# Mutational analysis of a minibinder against a SUF Fe-S cluster assembly protein

The surface covered by the binder consisted mostly of loops on a bacterial SUF system Fe-S cluster assembly protein, with tryptophans and prolines lying beside an acidic patch. The 77-residue minibinder met it chiefly through its first helix. All structures and binding effects described here were predicted computationally, and none was measured.

Target sequence: MSDHPISKNDEVERTRSSDEAAPTPAADESPCAQKENVVEPRDIEELKQDVVAVLQTVYDPEIPVNIQELGMIYDVTVSPEQDVLIQMTLTSPACPVAGSLPGEVEMKVAGVQGVRQAKVELVWDPPWTPDMMSEAAKLRLNMF

Starting binder sequence: SRARRIRERISFLTHSLYYLEVVIEYMENRIKRYREEGYPEEEVRELEEEARRRIPGMRREMRRIRREIRRLERLLQ

Predicted starting complex, target first:
Amino acid sequence: MSDHPISKNDEVERTRSSDEAAPTPAADESPCAQKENVVEPRDIEELKQDVVAVLQTVYDPEIPVNIQELGMIYDVTVSPEQDVLIQMTLTSPACPVAGSLPGEVEMKVAGVQGVRQAKVELVWDPPWTPDMMSEAAKLRLNMF
Amino acid sequence: SRARRIRERISFLTHSLYYLEVVIEYMENRIKRYREEGYPEEEVRELEEEARRRIPGMRREMRRIRREIRRLERLLQ
């Protein structure tokens, strides 16, 4: 019973997308499929600003800095259909909550009024560095 | 390609290394700040005990990560 070999593979994680970024759930399975799949039109720039504000409510588990200020959000794209794509990285695979952050981001962004659907794509390139933190975050951490 | 996968692995490990450095820095700076701001000794001691418990493991992990990065870099040579 040799159950200790480092079974965690050293191959690059093949996290192509969060959660098998499946096509949208089959809306026709819902009893009222047409209701939740339609959103009122919004100004795209205003919607993007609301999404960014929500990202500022998601915090790193070890550092008291939200993931936007920490520099973990590489891009936020809002389509004309009001679909939101968030390209982000994780802080570390060893962090206990790192696996749940993509889901929390998707859930909170999907809850913004006017968002039709939200999707997180995990990206690893370029690698995150501390220089990607906002100036406020850098000052807060360096002064403490 | 294999080279691309190795580079992606190095990127991921480098990311982890920088993150651990920031966490350690934050934990140490917070202790210093609490002392300067006059927090109760019990609260300062709790932070010191947490740091004593966790930081050595994080530094060991950082050393492991640095070794793995060097190994992967040699494969690219």

A script chose the mutations, and each design was compared with its parent, the best design up to that point.

## R5E/Y19D

R5E/Y19D was predicted to destabilize the complex severely. Binder Tyr19 had hydrogen-bonded to target Asp60 and packed against Glu62, Ile63, Thr91 and Ser92, whereas binder Arg5 had no persistent contact. No reliable pose emerged, but a short carboxylate would plausibly lose that packing and repel the acidic patch.

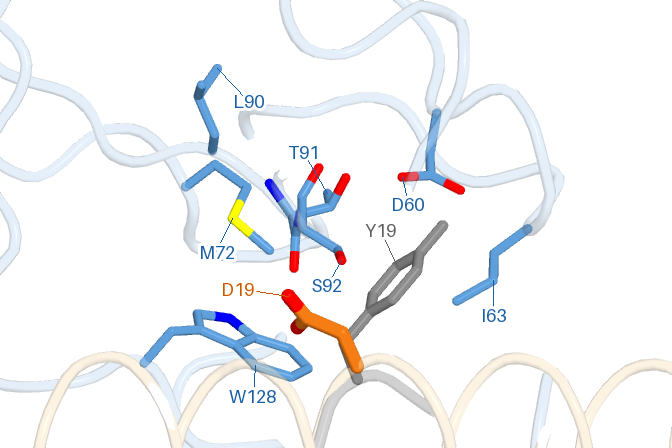
Y19D overlaid on the parent's pose near target Asp60 and Thr91, with the old side chain gray, the new one orange and target residues blue. Only one of the repeated predictions is pictured each time, with dashes for its possible hydrogen bonds; the text counts only contacts that most of the models share.

## R5Y/V22A

R5Y/V22A came out behind in the prediction and could not be placed confidently. Binder Val22 had rested against target Ile63, Trp128 and Pro130. Alanine may have underfilled this nonpolar site, although its effect was not separated from that of R5Y.

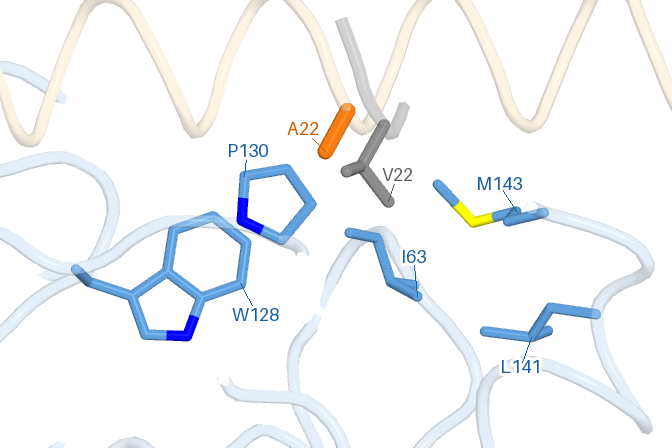
V22A beside target Ile63, Trp128 and Pro130.

## Y18F/V23F

Y18F/V23F was expected to reduce affinity. Binder Tyr18 had covered target Trp128, Thr129 and Pro130, and binder Val23 had touched target Glu62 and Ile63. Either the missing hydroxyl or the added bulk could have mattered, and the pose was too uncertain to distinguish them.

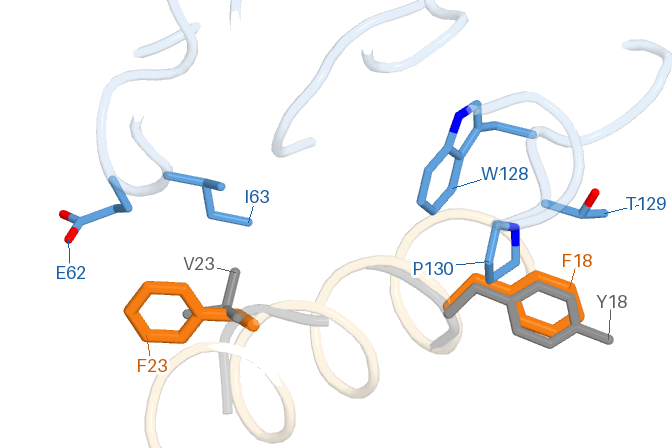
Y18F/V23F with target Glu62, Ile63, Trp128 and Pro130.

## F12L/Y19Q

F12L/Y19Q was expected to hurt badly and yielded no dependable pose. The binder lost the Phe12 ring, which had met target Pro93 and Trp124, and the Tyr19 ring beside target Asp60. The smaller replacements probably covered these loops less well.

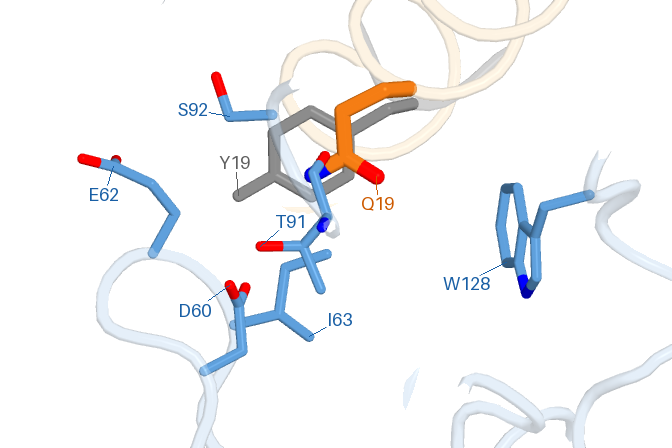
Y19Q near target Asp60, Glu62 and Thr91.

## S11E/Y26F

The prediction put S11E/Y26F behind the parent. Binder Ser11 had contacted target Pro127, and binder Tyr26 had lain against target Pro64 and Leu141. With the new placement unresolved, the contacts did not show whether the added charge or the lost hydroxyl was responsible.

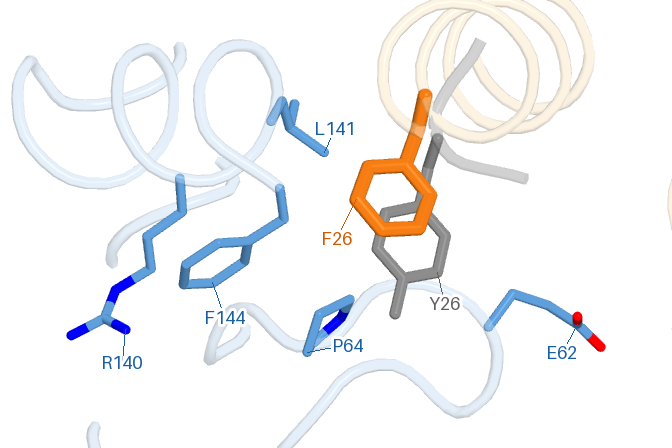
Y26F beside target Pro64 and Leu141.

## E8N/Y18N/R54L

E8N/Y18N/R54L was expected to reduce affinity sharply, and its pose was unreliable. Binder Glu8 had lacked a regular partner, but Tyr18 had covered target Trp128 to Pro130, and Arg54, on the binder's second helix, had formed a salt bridge with target Glu62. Removing both the ring and the charge pair was a likely cause.

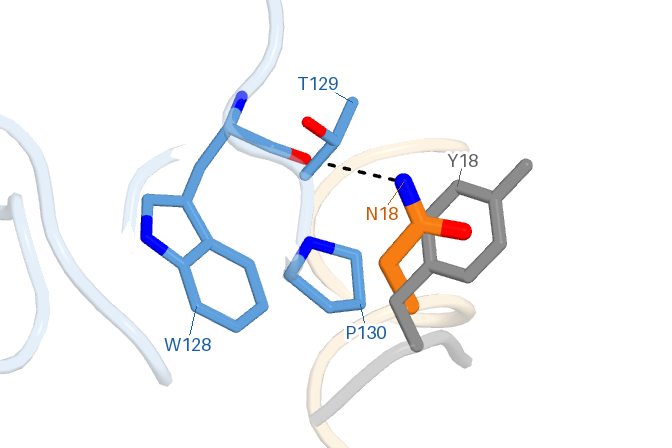
Y18N with target Trp128, Thr129 and Pro130.

## E8Q/R30S/R33L

E8Q/R30S/R33L came out about level in the prediction and was not retained. None of these binder positions engaged the target consistently before or after mutation, which fitted the neutral result. Binder Asn29 moved its hydrogen bond from the backbone of target Leu141 to that of Asn142.

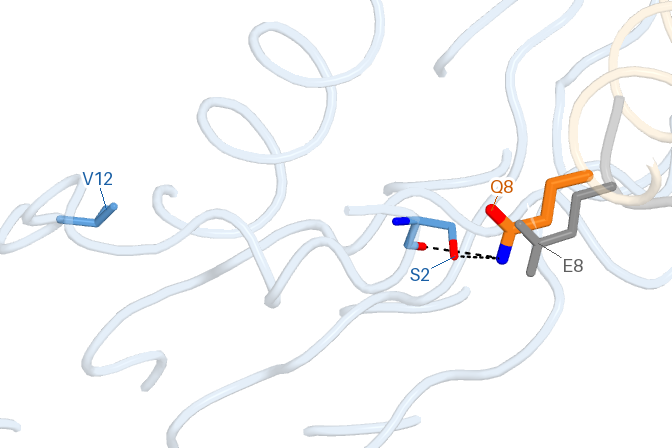
E8Q with target Ser2 and Val12.

## E8D/S11N

E8D/S11N was expected to enhance affinity and became the parent. Binder Asp8 grazed target Trp124, while binder Asn11 preserved the contact with target Pro127. Farther along the helix, Asn29 gained a hydrogen bond to the backbone of target Asn142. These modest shifts suggested a better-seated helix but did not single out either mutation.

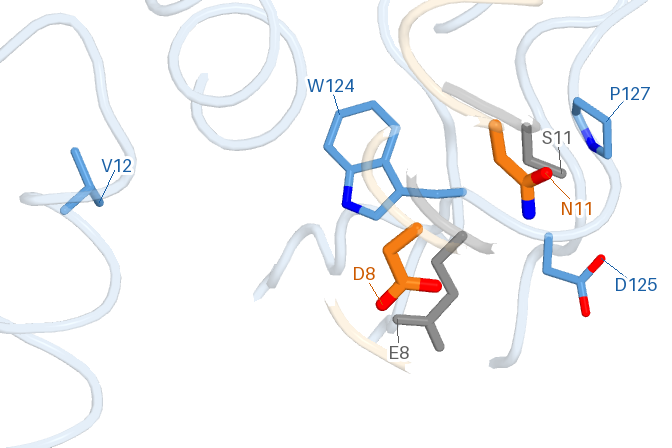
E8D/S11N near target Trp124, Asp125 and Pro127.

## D8L/F12W/L20K

D8L/F12W/L20K was predicted to destabilize the complex. Binder Trp12 kept the packing on target Pro93, but neither it nor binder Leu8 retained contact with target Trp124. Binder Lys20 found no partner, while Tyr19 gained contact with target Ile63. The larger indole may have fitted poorly beside target Trp124.

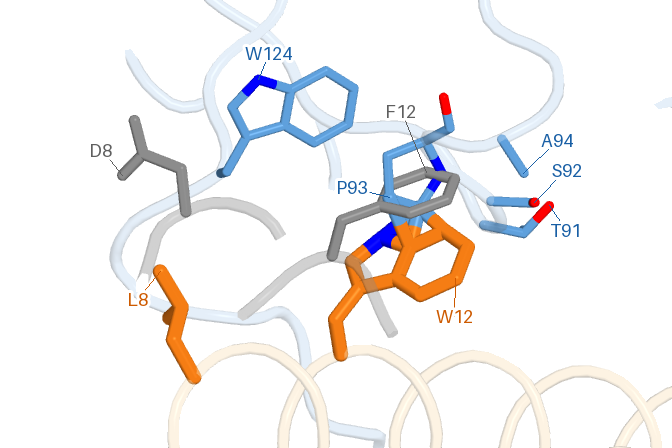
D8L/F12W with target Pro93 and Trp124.

## N11Q/S16K/L20M

N11Q/S16K/L20M fell far behind in the prediction, with no trustworthy placement. Binder Asn11 and Ser16 had sat against target Pro127 and Pro93, respectively. Longer side chains, particularly lysine in place of serine, may have crowded these loops.

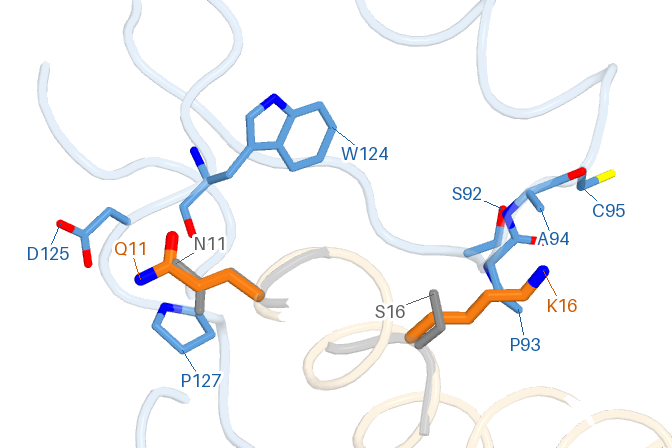
N11Q/S16K overlaid on the parent's pose near target Pro93, Trp124 and Pro127.

## N11Y/H15L/Y18K

N11Y/H15L/Y18K was expected to hurt substantially. Binder His15 had hydrogen-bonded to target Thr89 and the Leu90 backbone, which a leucine side chain cannot do. The other mutations altered residues facing target Pro127 to Pro130. Several interactions may have failed together, though no convincing pose was available to check.

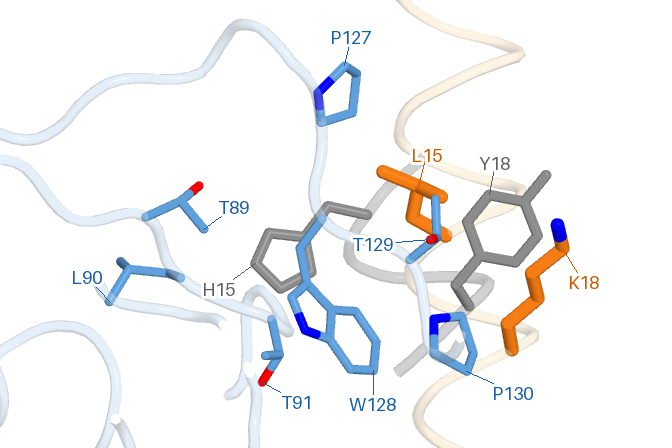
H15L/Y18K near target Thr89, Leu90, Trp128 and Pro130.

## N11V/Y19R/R33L

N11V/Y19R/R33L was predicted to destabilize the complex greatly, leaving its geometry uncertain. Binder Asn11 had met target Pro127, and binder Arg33 had only brushed target Asn142. Although arginine at binder position 19 complemented the charge of target Asp60 and Glu62, it probably could not reproduce the fit of tyrosine.

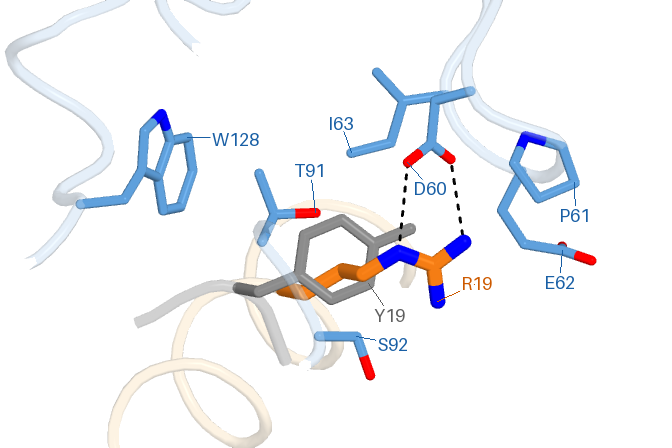
Y19R beside target Asp60, Glu62 and Thr91.

## F12K/Y19K/L20F

F12K/Y19K/L20F came out far behind in the prediction and had no well-defined pose. Flexible lysines replaced the binder rings that had faced target Pro93 and Trp124 and the acidic patch. Positive charge again appeared to be a poor substitute for aromatic packing.

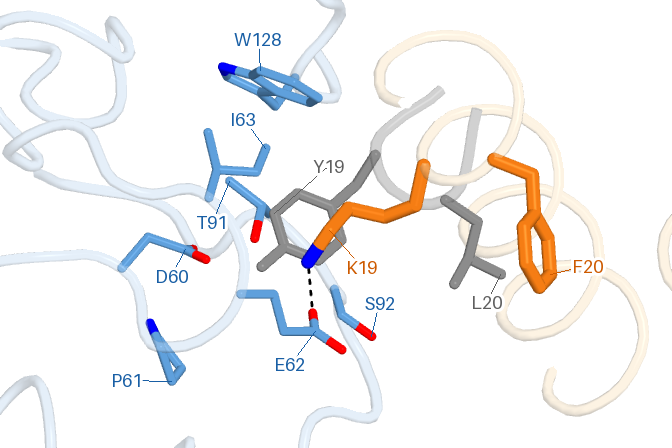
Y19K/L20F near target Asp60, Glu62 and Ser92.

## F12Y/H15S/R33M

F12Y/H15S/R33M was predicted to stabilize the complex strongly and became the parent. Binder Tyr12 kept target Trp124, exchanged Pro93 for Leu90, and hydrogen-bonded to the backbones of Ser92 and Ala94. Binder Ser15 gave up the histidine's bonds to target Thr89 and Leu90 for one to the Trp128 backbone. Binder Met33 made no lasting contact.

Elsewhere, binder Ser16 gained a hydrogen bond to the target Thr91 backbone, and binder Asn11 and Thr14 gained packing on target Trp124 and Pro127, respectively. Binder Val22 and Val23 lost contact with target Ile63. The new hydroxyl and the smaller residue at position 15 may together have let the helix settle against exposed loop backbone.

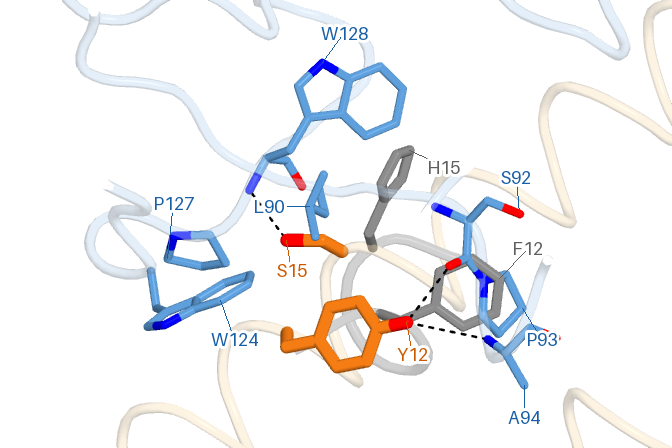
F12Y/H15S with target Ser92, Ala94, Trp124 and Trp128.

## S16L/V22D

S16L/V22D was expected to reduce affinity steeply and could not be positioned reliably. Leucine lacked the hydroxyl of binder Ser16, which had bonded to the target Thr91 backbone. Aspartate at binder position 22 would bring a charge among target Trp128, Pro130, Met133 and Met143, presumably at a desolvation cost.

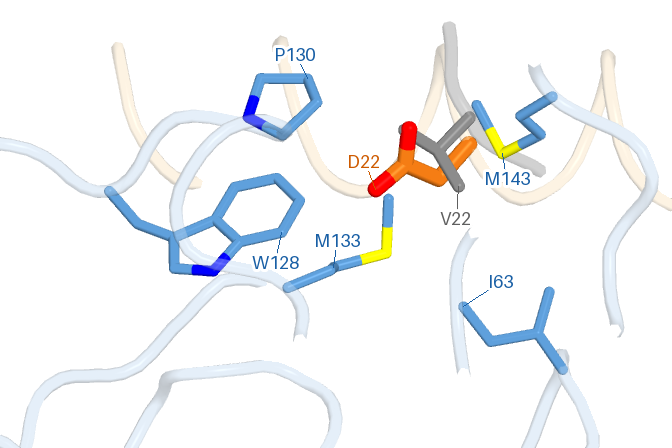
V22D overlaid on the parent's pose among target Trp128, Pro130, Met133 and Met143.

## Y19Q/E25N

The prediction placed Y19Q/E25N far behind the parent. Binder Gln19 hydrogen-bonded to target Asp60 and Thr91 but lost the tyrosine's packing on Asp60, Glu62 and Ser92. Binder position 25 lost contact with target Met143, and binder Ser16 lost its bond to the target backbone. Hydrogen bonding alone apparently could not replace the ring, although E25N may have contributed.

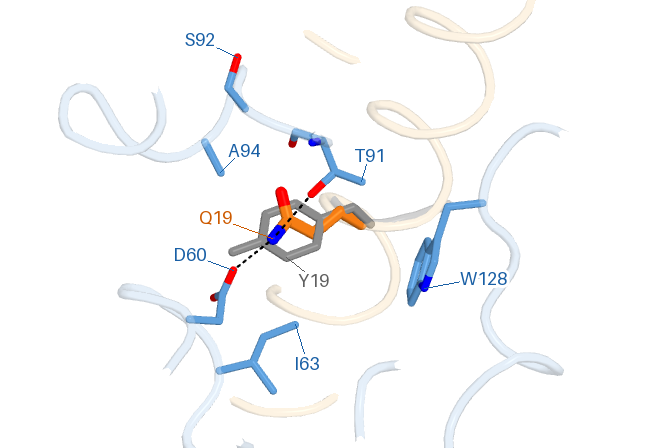
Y19Q near target Asp60, Thr91 and Ser92, with the parent overlaid on the new pose.

## E25M/L47A

E25M/L47A was expected to leave affinity essentially unchanged, and the parent was kept. Binder Met25 lay against target Met143 as the glutamate had, while position 47 on the binder's second helix remained outside the interface.

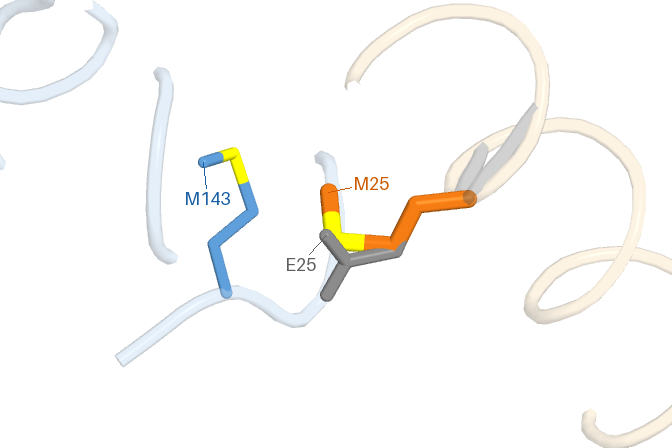
E25M beside target Met143.

## S15H/E46A

S15H/E46A was expected to hurt severely. Binder His15 recovered its bonds to target Thr89 and Leu90, but the backbone bonds from binder positions 12, 15 and 16 to target Ser92, Trp128 and Thr91, respectively, disappeared. Because binder position 46 had no steady contact in either design, the likelier cause was histidine's bulk displacing its neighbors.

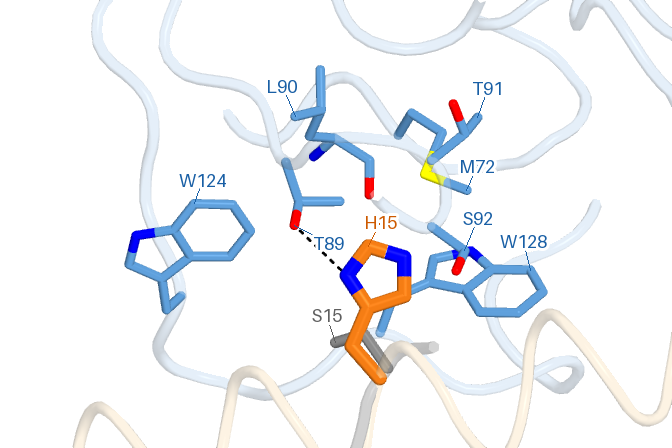
S15H among target Thr89, Leu90, Thr91 and Trp128.

## E8D/S11N/F12Y/H15S/R33M and the preferences of the target

The best design combined E8D/S11N with F12Y/H15S/R33M and came out far ahead of the starting binder in the prediction, with a confidently modelled interface.

Final binder sequence: SRARRIRDRINYLTSSLYYLEVVIEYMENRIKMYREEGYPEEEVRELEEEARRRIPGMRREMRRIRREIRRLERLLQ

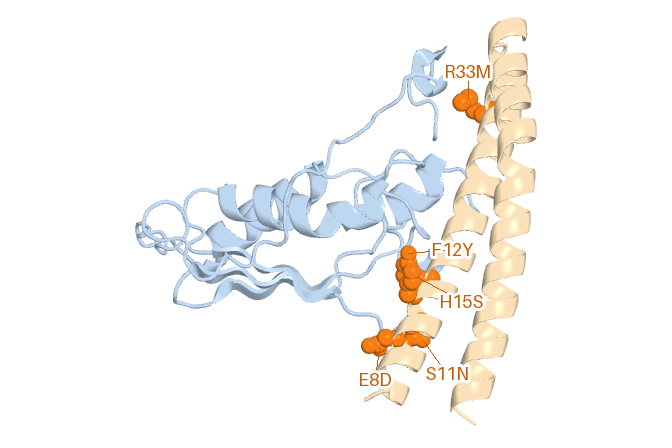
The final complex, with the target pale blue, the binder pale orange and side chains that differ from the start as orange spheres.

The predictions favored a helix that combined aromatic packing with hydrogen bonds to the target's loop backbone. On the binder, this meant tyrosine at position 19 against target Asp60, tyrosine at 12 beside target Trp124, and small, polar serines at 15 and 16. Binder Tyr18, Val22 and Tyr26 covered the largely nonpolar surface around target Trp128, Pro130 and Leu141. Binder Asp8 and Asn11 met target Trp124, and binder Arg54 paired with target Glu62.

Designs fared worst when they replaced binder Tyr19, removed the ring at 18, put bulky residues at 15 or 16, or introduced a charge at 22. Because the mutations came in groups, these preferences for individual positions remained inferences.